Substitutions in a nanobody against a Pontibacter DUF4923 family protein

The target was a DUF4923 family protein from Pontibacter: MKKLKFLSYLIATLLMVTTVSCDDDDDDALPNNTSLLTASEWTGDKVYFQGMDVTNNPLSPIDVKSVKITFKSDGTYSGQIEGVSKSGTWEFNQTETQIIMDKDTNDELIADIKRLTSTEFWAEGDFAGVGEDVEIRFVH

The starting nanobody, numbered sequentially along its chain, was: DVQLQESGGGLVQAGGSLRLSCAASGSFDDFLVSGWWRQAPGKEREFVARIGIFGGTELADSVKGRFTISIDSAENTLALQMNRLKPEDTAVYYCFALKRREYWGQGTQVTVSS

Folding the sequences together gives this model.
Amino acid sequence: MKKLKFLSYLIATLLMVTTVSCDDDDDDALPNNTSLLTASEWTGDKVYFQGMDVTNNPLSPIDVKSVKITFKSDGTYSGQIEGVSKSGTWEFNQTETQIIMDKDTNDELIADIKRLTSTEFWAEGDFAGVGEDVEIRFVH
Amino acid sequence: DVQLQESGGGLVQAGGSLRLSCAASGSFDDFLVSGWWRQAPGKEREFVARIGIFGGTELADSVKGRFTISIDSAENTLALQMNRLKPEDTAVYYCFALKRREYWGQGTQVTVSS
Repeated sequence: MKKLKFLSYLIATLLMVTTVSCDDDDDDALPNNTSLLTASEWTGDKVYFQGMDVTNNPLSPIDVKSVKITFKSDGTYSGQIEGVSKSGTWEFNQTETQIIMDKDTNDELIADIKRLTSTEFWAEGDFAGVGEDVEIRFVH
Repeated sequence: DVQLQESGGGLVQAGGSLRLSCAASGSFDDFLVSGWWRQAPGKEREFVARIGIFGGTELADSVKGRFTISIDSAENTLALQMNRLKPEDTAVYYCFALKRREYWGQGTQVTVSS
């Protein structure tokens, strides 16, 4: 009795192992937020302030199309804003609803992720460090 | 909450130069946008120049190559250097800042005589 149930469990486990031995180095793995964020360089497309698209408005705080950022799976980023380069660290919060840039430094920034897809990344935060939130919408 | 005060306006001959300054009760380093607008008699207020918090500048096409905008962080002033002035530059010039909302100065008159 006991040995027979054990053998049935072992056979089922072996069959599950063989069905799970799909090609794990397949680049077609289901996307997750890390894979979406780190896939390629993001380029700024639109900037919003207080719910208003200000991209082409004299109220725009930034030349948003000059903004580029690349996130790496090792938890680093590099980018530029209007020709000024910056690099540092990044991580998601536990719910992956926020990105924490340069954690535990004087430059720490917490941005809300408004959208993250294979082609769009929208983040809102105090990017200038002056107490005013701005939403930047990236594409690639 | 933010008060802006322009200075440096006046009467100047065509081809001359003028430098406007704007003082603020807050720091220009904390404003998302700082800039200059102008209004000629019988016209709507129009954009002249801005500087964004990351340092990028934009000037209206009518003043490109003649006007320069800058912030002096040590003096906490916004400046508009106006060169090769034309009679069509005659207007009241307003200092502008964006933080939580739009803030406007009282304006300074610039008059360019032929």

All structures and binding outcomes were computed rather than measured.

The first trial changed binder Ile53 to Val in CDR2 and Glu102 to Leu in CDR3. Ile53 had touched target Ala128 and Val130, and Glu102 target Leu59. Predicted binding was enhanced, and the variant became the incumbent. Val53 kept only Ala128, and binder Val33 left target Pro61. Leu102 still met Leu59, plausibly suiting that nonpolar neighbour better than a carboxylate had.

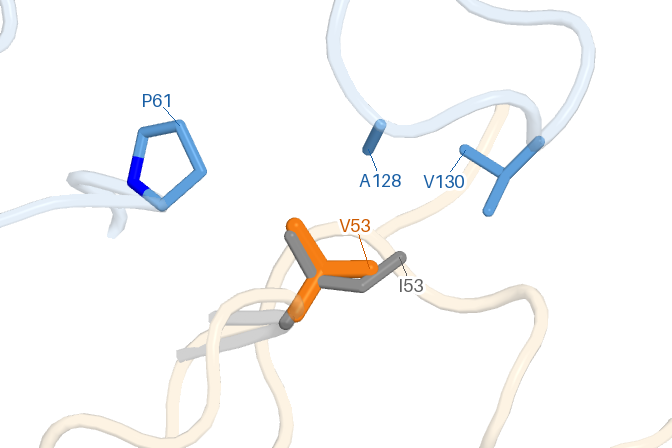
Binder Ile53 (gray) to Val (orange), with target Pro61, Ala128 and Val130 (blue). Dashes in these pictures mark polar contacts in a single prediction; the discussion ignores those that don't recur across predictions.

The second trial combined Asp30 to Arg and Phe31 to Met in CDR1, Glu58 to Asp in CDR2, and Arg101 to Thr in CDR3. Asp30 had grazed target Val130; the others lacked lasting contacts. Owing to these substitutions, the modelled complex strengthened, and all were retained. Arg30 lay against Val130 and hydrogen-bonded to its backbone, making it the likeliest contributor, although it was not tested alone.

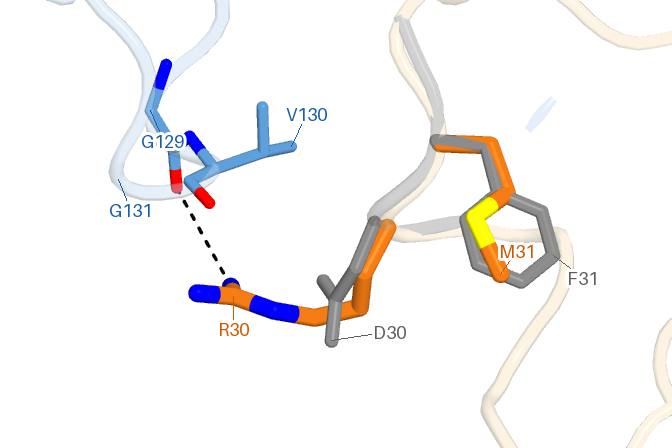
Binder Asp30 to Arg and Phe31 to Met, with target Gly129, Val130 and Gly131.

The third trial changed Val33 to Leu in CDR1 and Leu98 to Phe in CDR3, replacing residues that touched target Leu59 and Phe49, respectively. The variant was predicted to bind far worse than the incumbent. It could not be placed reliably on the target, perhaps because one or both sites lacked room for a larger side chain.

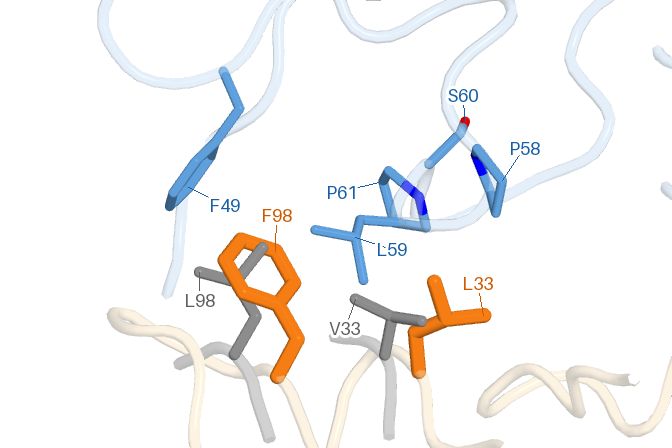
Binder Val33 to Leu and Leu98 to Phe, with target Phe49, Leu59 and Pro61.

The fourth trial changed Gly52 to Tyr and Val53 to Arg in CDR2. Gly52 had only brushed target Pro61, while Val53 touched target Ala128. The computed interaction gained strength, and this variant became the incumbent. Tyr52 contacted target Pro61, Ile62, Asp63 and Glu82, and Arg53 hydrogen-bonded to the Ala128 backbone and reached target Val130. Binder Phe54 gained a backbone hydrogen bond to Glu82. Together, a ring filling vacant space and a long hydrogen-bond donor apparently outweighed some lost CDR1 contacts.

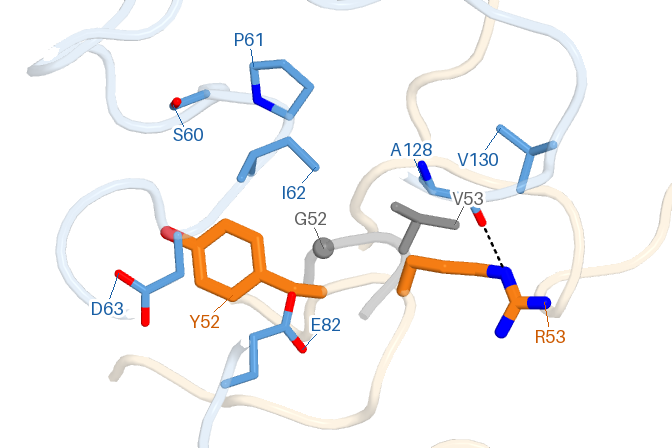
Binder Gly52 to Tyr and Val53 to Arg, with target Pro61, Asp63, Glu82 and Ala128.

The fifth trial changed Arg53 to Leu and Phe54 to Ser. Arg53 had engaged target Ala128 and Val130, and Phe54 target Ile81, Glu82 and Ala128. Predicted binding was severely impaired. Leu53 touched only Ala128, Ser54 merely hydrogen-bonded to Glu82, and binder Gly55 lost its bond to Glu82. A small polar residue probably could not offset the loss of both aromatic packing and the arginine's hydrogen bond.

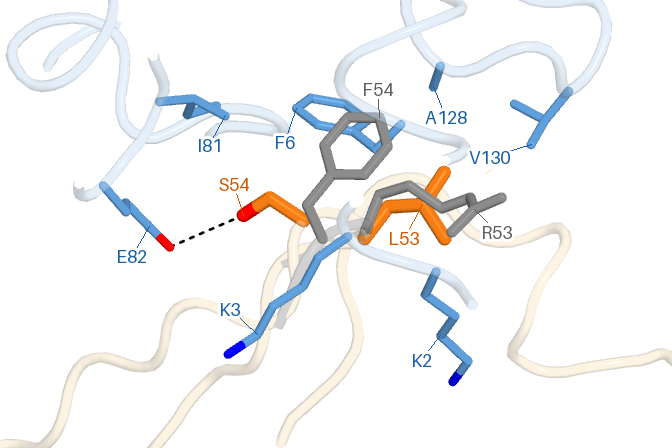
Binder Arg53 to Leu and Phe54 to Ser, with the old binder overlaid on the new pose and target Ile81, Glu82 and Ala128.

The sixth trial changed Phe96 to Tyr and Arg100 to Asn in CDR3. Phe96 had rested on target Leu59, while Arg100 made a backbone hydrogen bond to target Gln50 and a salt bridge with target Glu132. With this pair, the modelled complex weakened. The Leu59 and Gln50 contacts survived but the salt bridge did not, suggesting that charge pairing mattered, though the added hydroxyl may also have been unfavorable.

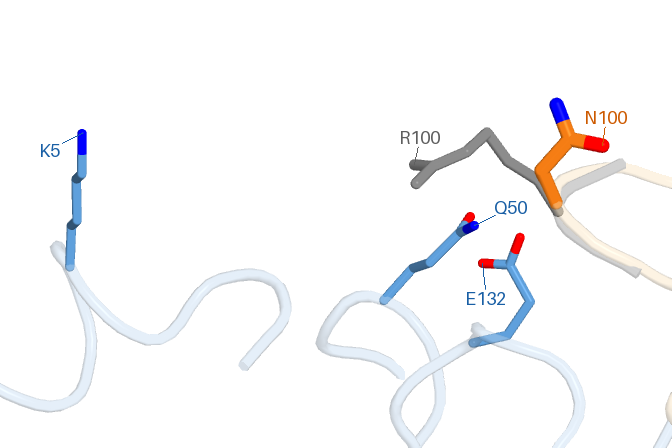
Binder Arg100 to Asn, with target Gln50 and Glu132.

The seventh trial changed Leu32 to Arg in CDR1 and Tyr52 to Phe. Leu32 had sat among target Phe49, Pro61, Val130 and Glu132, and Tyr52 against target Pro61 through Asp63 and Glu82. The variant was predicted to bind far worse. No dependable binding mode emerged, possibly because a charge had entered the largely nonpolar site of Leu32.

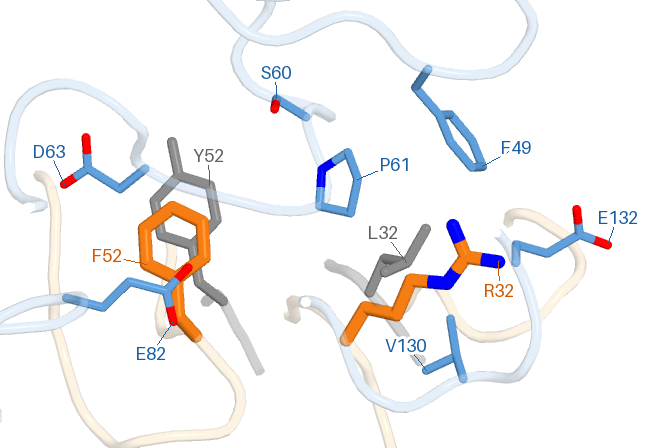
Binder Leu32 to Arg and Tyr52 to Phe, with target Phe49, Pro61, Glu82 and Val130.

The eighth trial combined Arg30 to Ser, Tyr52 to Gly, Arg53 to Ile and Gly56 to Ser. The arginines had bonded to the target backbone at Gly129 and Ala128, Tyr52 had covered the target's Pro61 loop, and the Gly56 backbone had bonded to target Glu82. The computed interaction lost strength against the incumbent. Ser30 and Gly52 made only marginal contact, a likely cause. Ile53, however, gained packing and a backbone hydrogen bond with Pro61, and Ser56 bonded to Glu82.

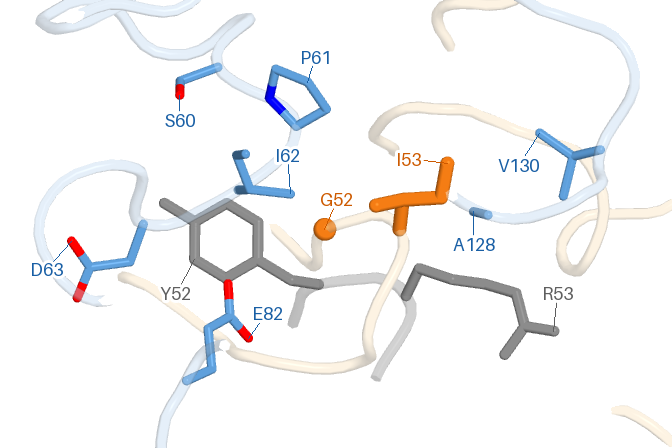
Binder Tyr52 to Gly and Arg53 to Ile, with target Pro61, Glu82, Ala128 and Val130.

The ninth trial changed Leu32 to Tyr and Tyr52 to Val, both at positions touching target Pro61. A large impairment of predicted binding followed. The binder's placement was uncertain, so contacts offered no explanation, although crowding at position 32 and reduced coverage at 52 were plausible.

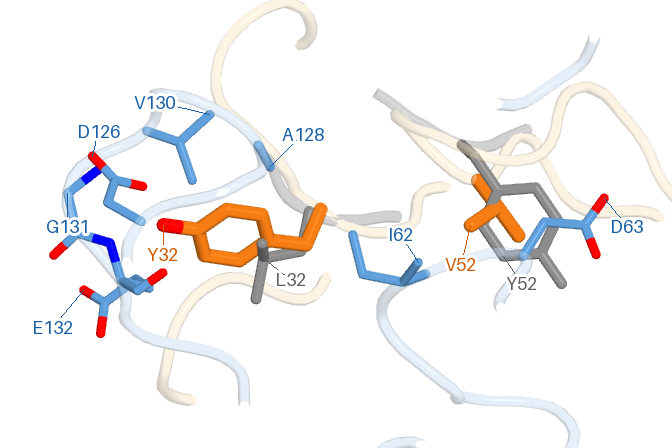
Binder Leu32 to Tyr and Tyr52 to Val, overlaid on the earlier pose, with target Ile62, Asp63, Val130 and Glu132.

The tenth trial changed Tyr52 to Phe and Leu98 to Ser. Tyr52 had lain along the target's Pro61 loop and Glu82, and Leu98 against target Phe49 and Pro61. Owing to these substitutions, the modelled complex weakened greatly. Phe52 kept the tyrosine's partners, whereas Ser98 made no persistent contact. Lost nonpolar packing at 98 was therefore the likelier cause, unrelieved by a new hydrogen bond from binder Lys99 to target Val130.

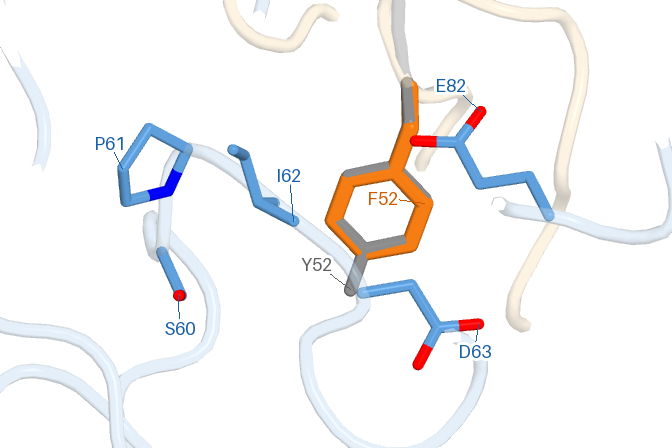
Binder Tyr52 to Phe, with target Pro61, Ile62, Asp63 and Glu82.

The eleventh trial combined Leu32 to Lys, Phe54 to Tyr, Gly56 to Ile and Phe96 to Ile. On the target, Leu32 had occupied the Phe49 patch, Phe54 and Gly56 had engaged Glu82, and Phe96 had touched Leu59. The variant was expected to bind far worse. No reliable arrangement was found; charge at 32 or bulk at 56 could have contributed, but the effects were inseparable.

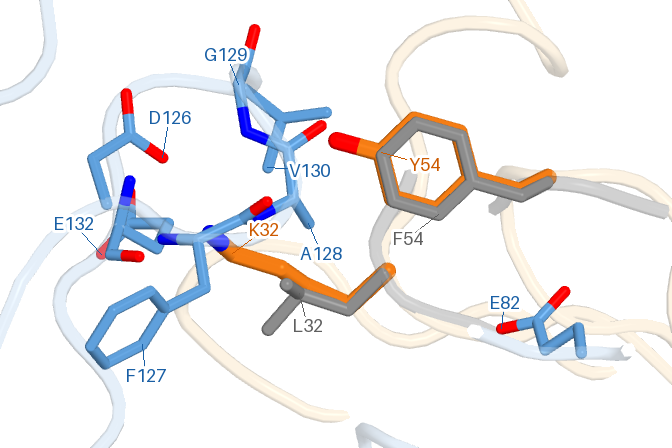
Binder Leu32 to Lys and Phe54 to Tyr, overlaid on the earlier pose, with target Glu82, Ala128, Val130 and Glu132.

The twelfth trial changed Arg53 to Ile and Leu98 to Met. Arg53 had contacted target Ala128 and Val130, and Leu98 target Phe49 and Pro61. The predicted interaction lost strength against the incumbent. Ile53 retained only packing against Ala128, Met98 exchanged Pro61 for target Leu59, and binder Lys99 gained contact with Val130. The missing arginine hydrogen bond or the shifted packing may have been responsible.

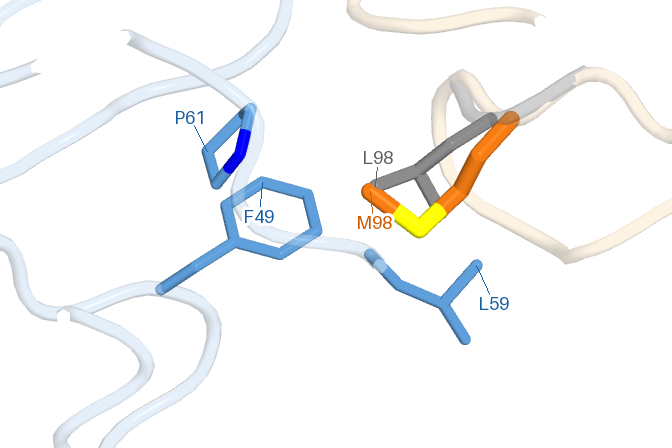
Binder Leu98 to Met, with target Phe49, Leu59 and Pro61.

The thirteenth trial combined Asp29 to Tyr in CDR1 with Arg53 to Val, Gly55 to Asn and Leu102 to Met. On the target, Asp29 had skimmed Val130, Arg53 and Gly55 had hydrogen-bonded to Ala128 and Glu82, respectively, and Leu102 had touched Leu59. Predicted binding was greatly impaired. Contacts at 29 and 102 were unchanged, but both hydrogen bonds disappeared, which pointed to the CDR2 substitutions.

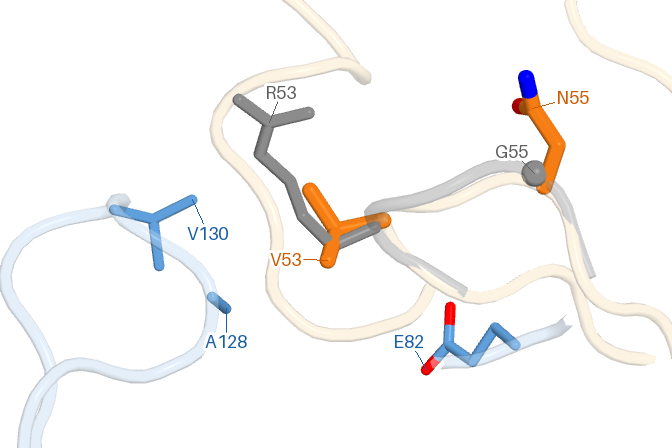
Binder Arg53 to Val and Gly55 to Asn, with target Glu82, Ala128 and Val130.

The fourteenth trial changed Arg30 to Ser and Tyr52 to Gly, removing side chains that engaged target Gly129 and Val130 and the target's Pro61 loop, respectively. As a result, the modelled complex weakened greatly. Ser30 scarcely reached Val130, Gly52 had no stable contact, and binder Phe54 and Gly55 lost their backbone bonds to target Glu82. The same pair had cost less in the eighth trial, suggesting that Ile53, Ser56 or both partly compensated there.

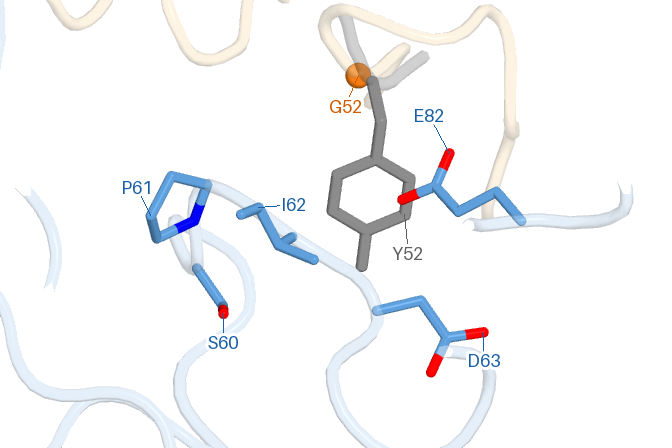
Binder Tyr52 to Gly, with target Pro61, Ile62, Asp63 and Glu82.

The fifteenth trial combined Leu32 to Phe with Arg50 to Glu, Arg53 to Gly and Gly55 to Tyr in CDR2. Leu32 had filled the target's Phe49 patch, Arg50 had bonded to the backbone of target Asn57 and Pro58, and Arg53 and Gly55 to target Ala128 and Glu82. The computed interaction was far weaker than the incumbent's. No trustworthy complex resulted; losing both arginines and adding negative charge near an acidic target may have contributed.

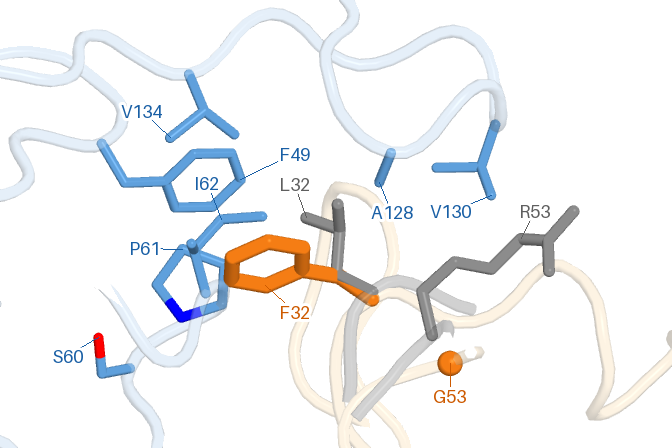
Binder Leu32 to Phe and Arg53 to Gly, overlaid on the earlier pose, with target Phe49, Pro61, Ala128 and Val130.

The best design, carrying the substitutions of the first, second and fourth trials, was predicted to bind far better than the start: DVQLQESGGGLVQAGGSLRLSCAASGSFDRMLVSGWWRQAPGKEREFVARIYRFGGTDLADSVKGRFTISIDSAENTLALQMNRLKPEDTAVYYCFALKRTLYWGQGTQVTVSS

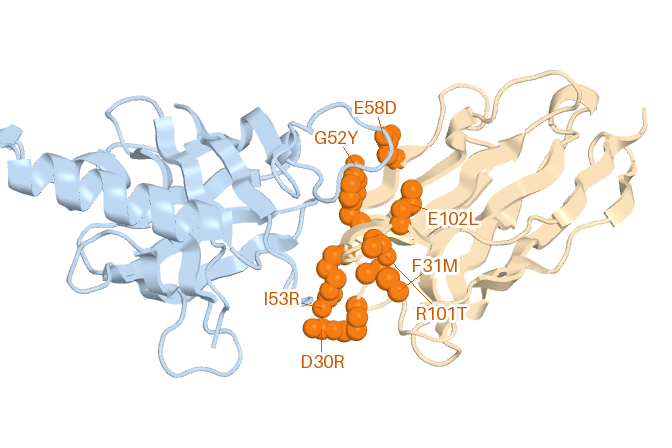
The final complex, with the target pale blue, the binder pale orange and side chains differing from the start as orange spheres.

Overall, the predictions favored nonpolar packing surrounded by polar contacts. Binder Leu32, Val33 and Leu98 covered the patch around target Phe49 and Pro61, binder Phe96 and Leu102 met target Leu59, and framework Trp37 and Phe47 met target Pro58. Aromatic rings were favored at binder positions 52 and 54, as were glycines at 55 and 56, whose backbones bonded to target Glu82. Binder arginines at 30, 50 and 53 engaged the target's loop backbones, and Arg100 paired with target Glu132. The predictions disfavored charge or bulk at binder position 32, joint enlargement of 33 and 98, small side chains at 52, 54 or 98, and loss of those polar contacts, although each preference was inferred from substitutions made in combination.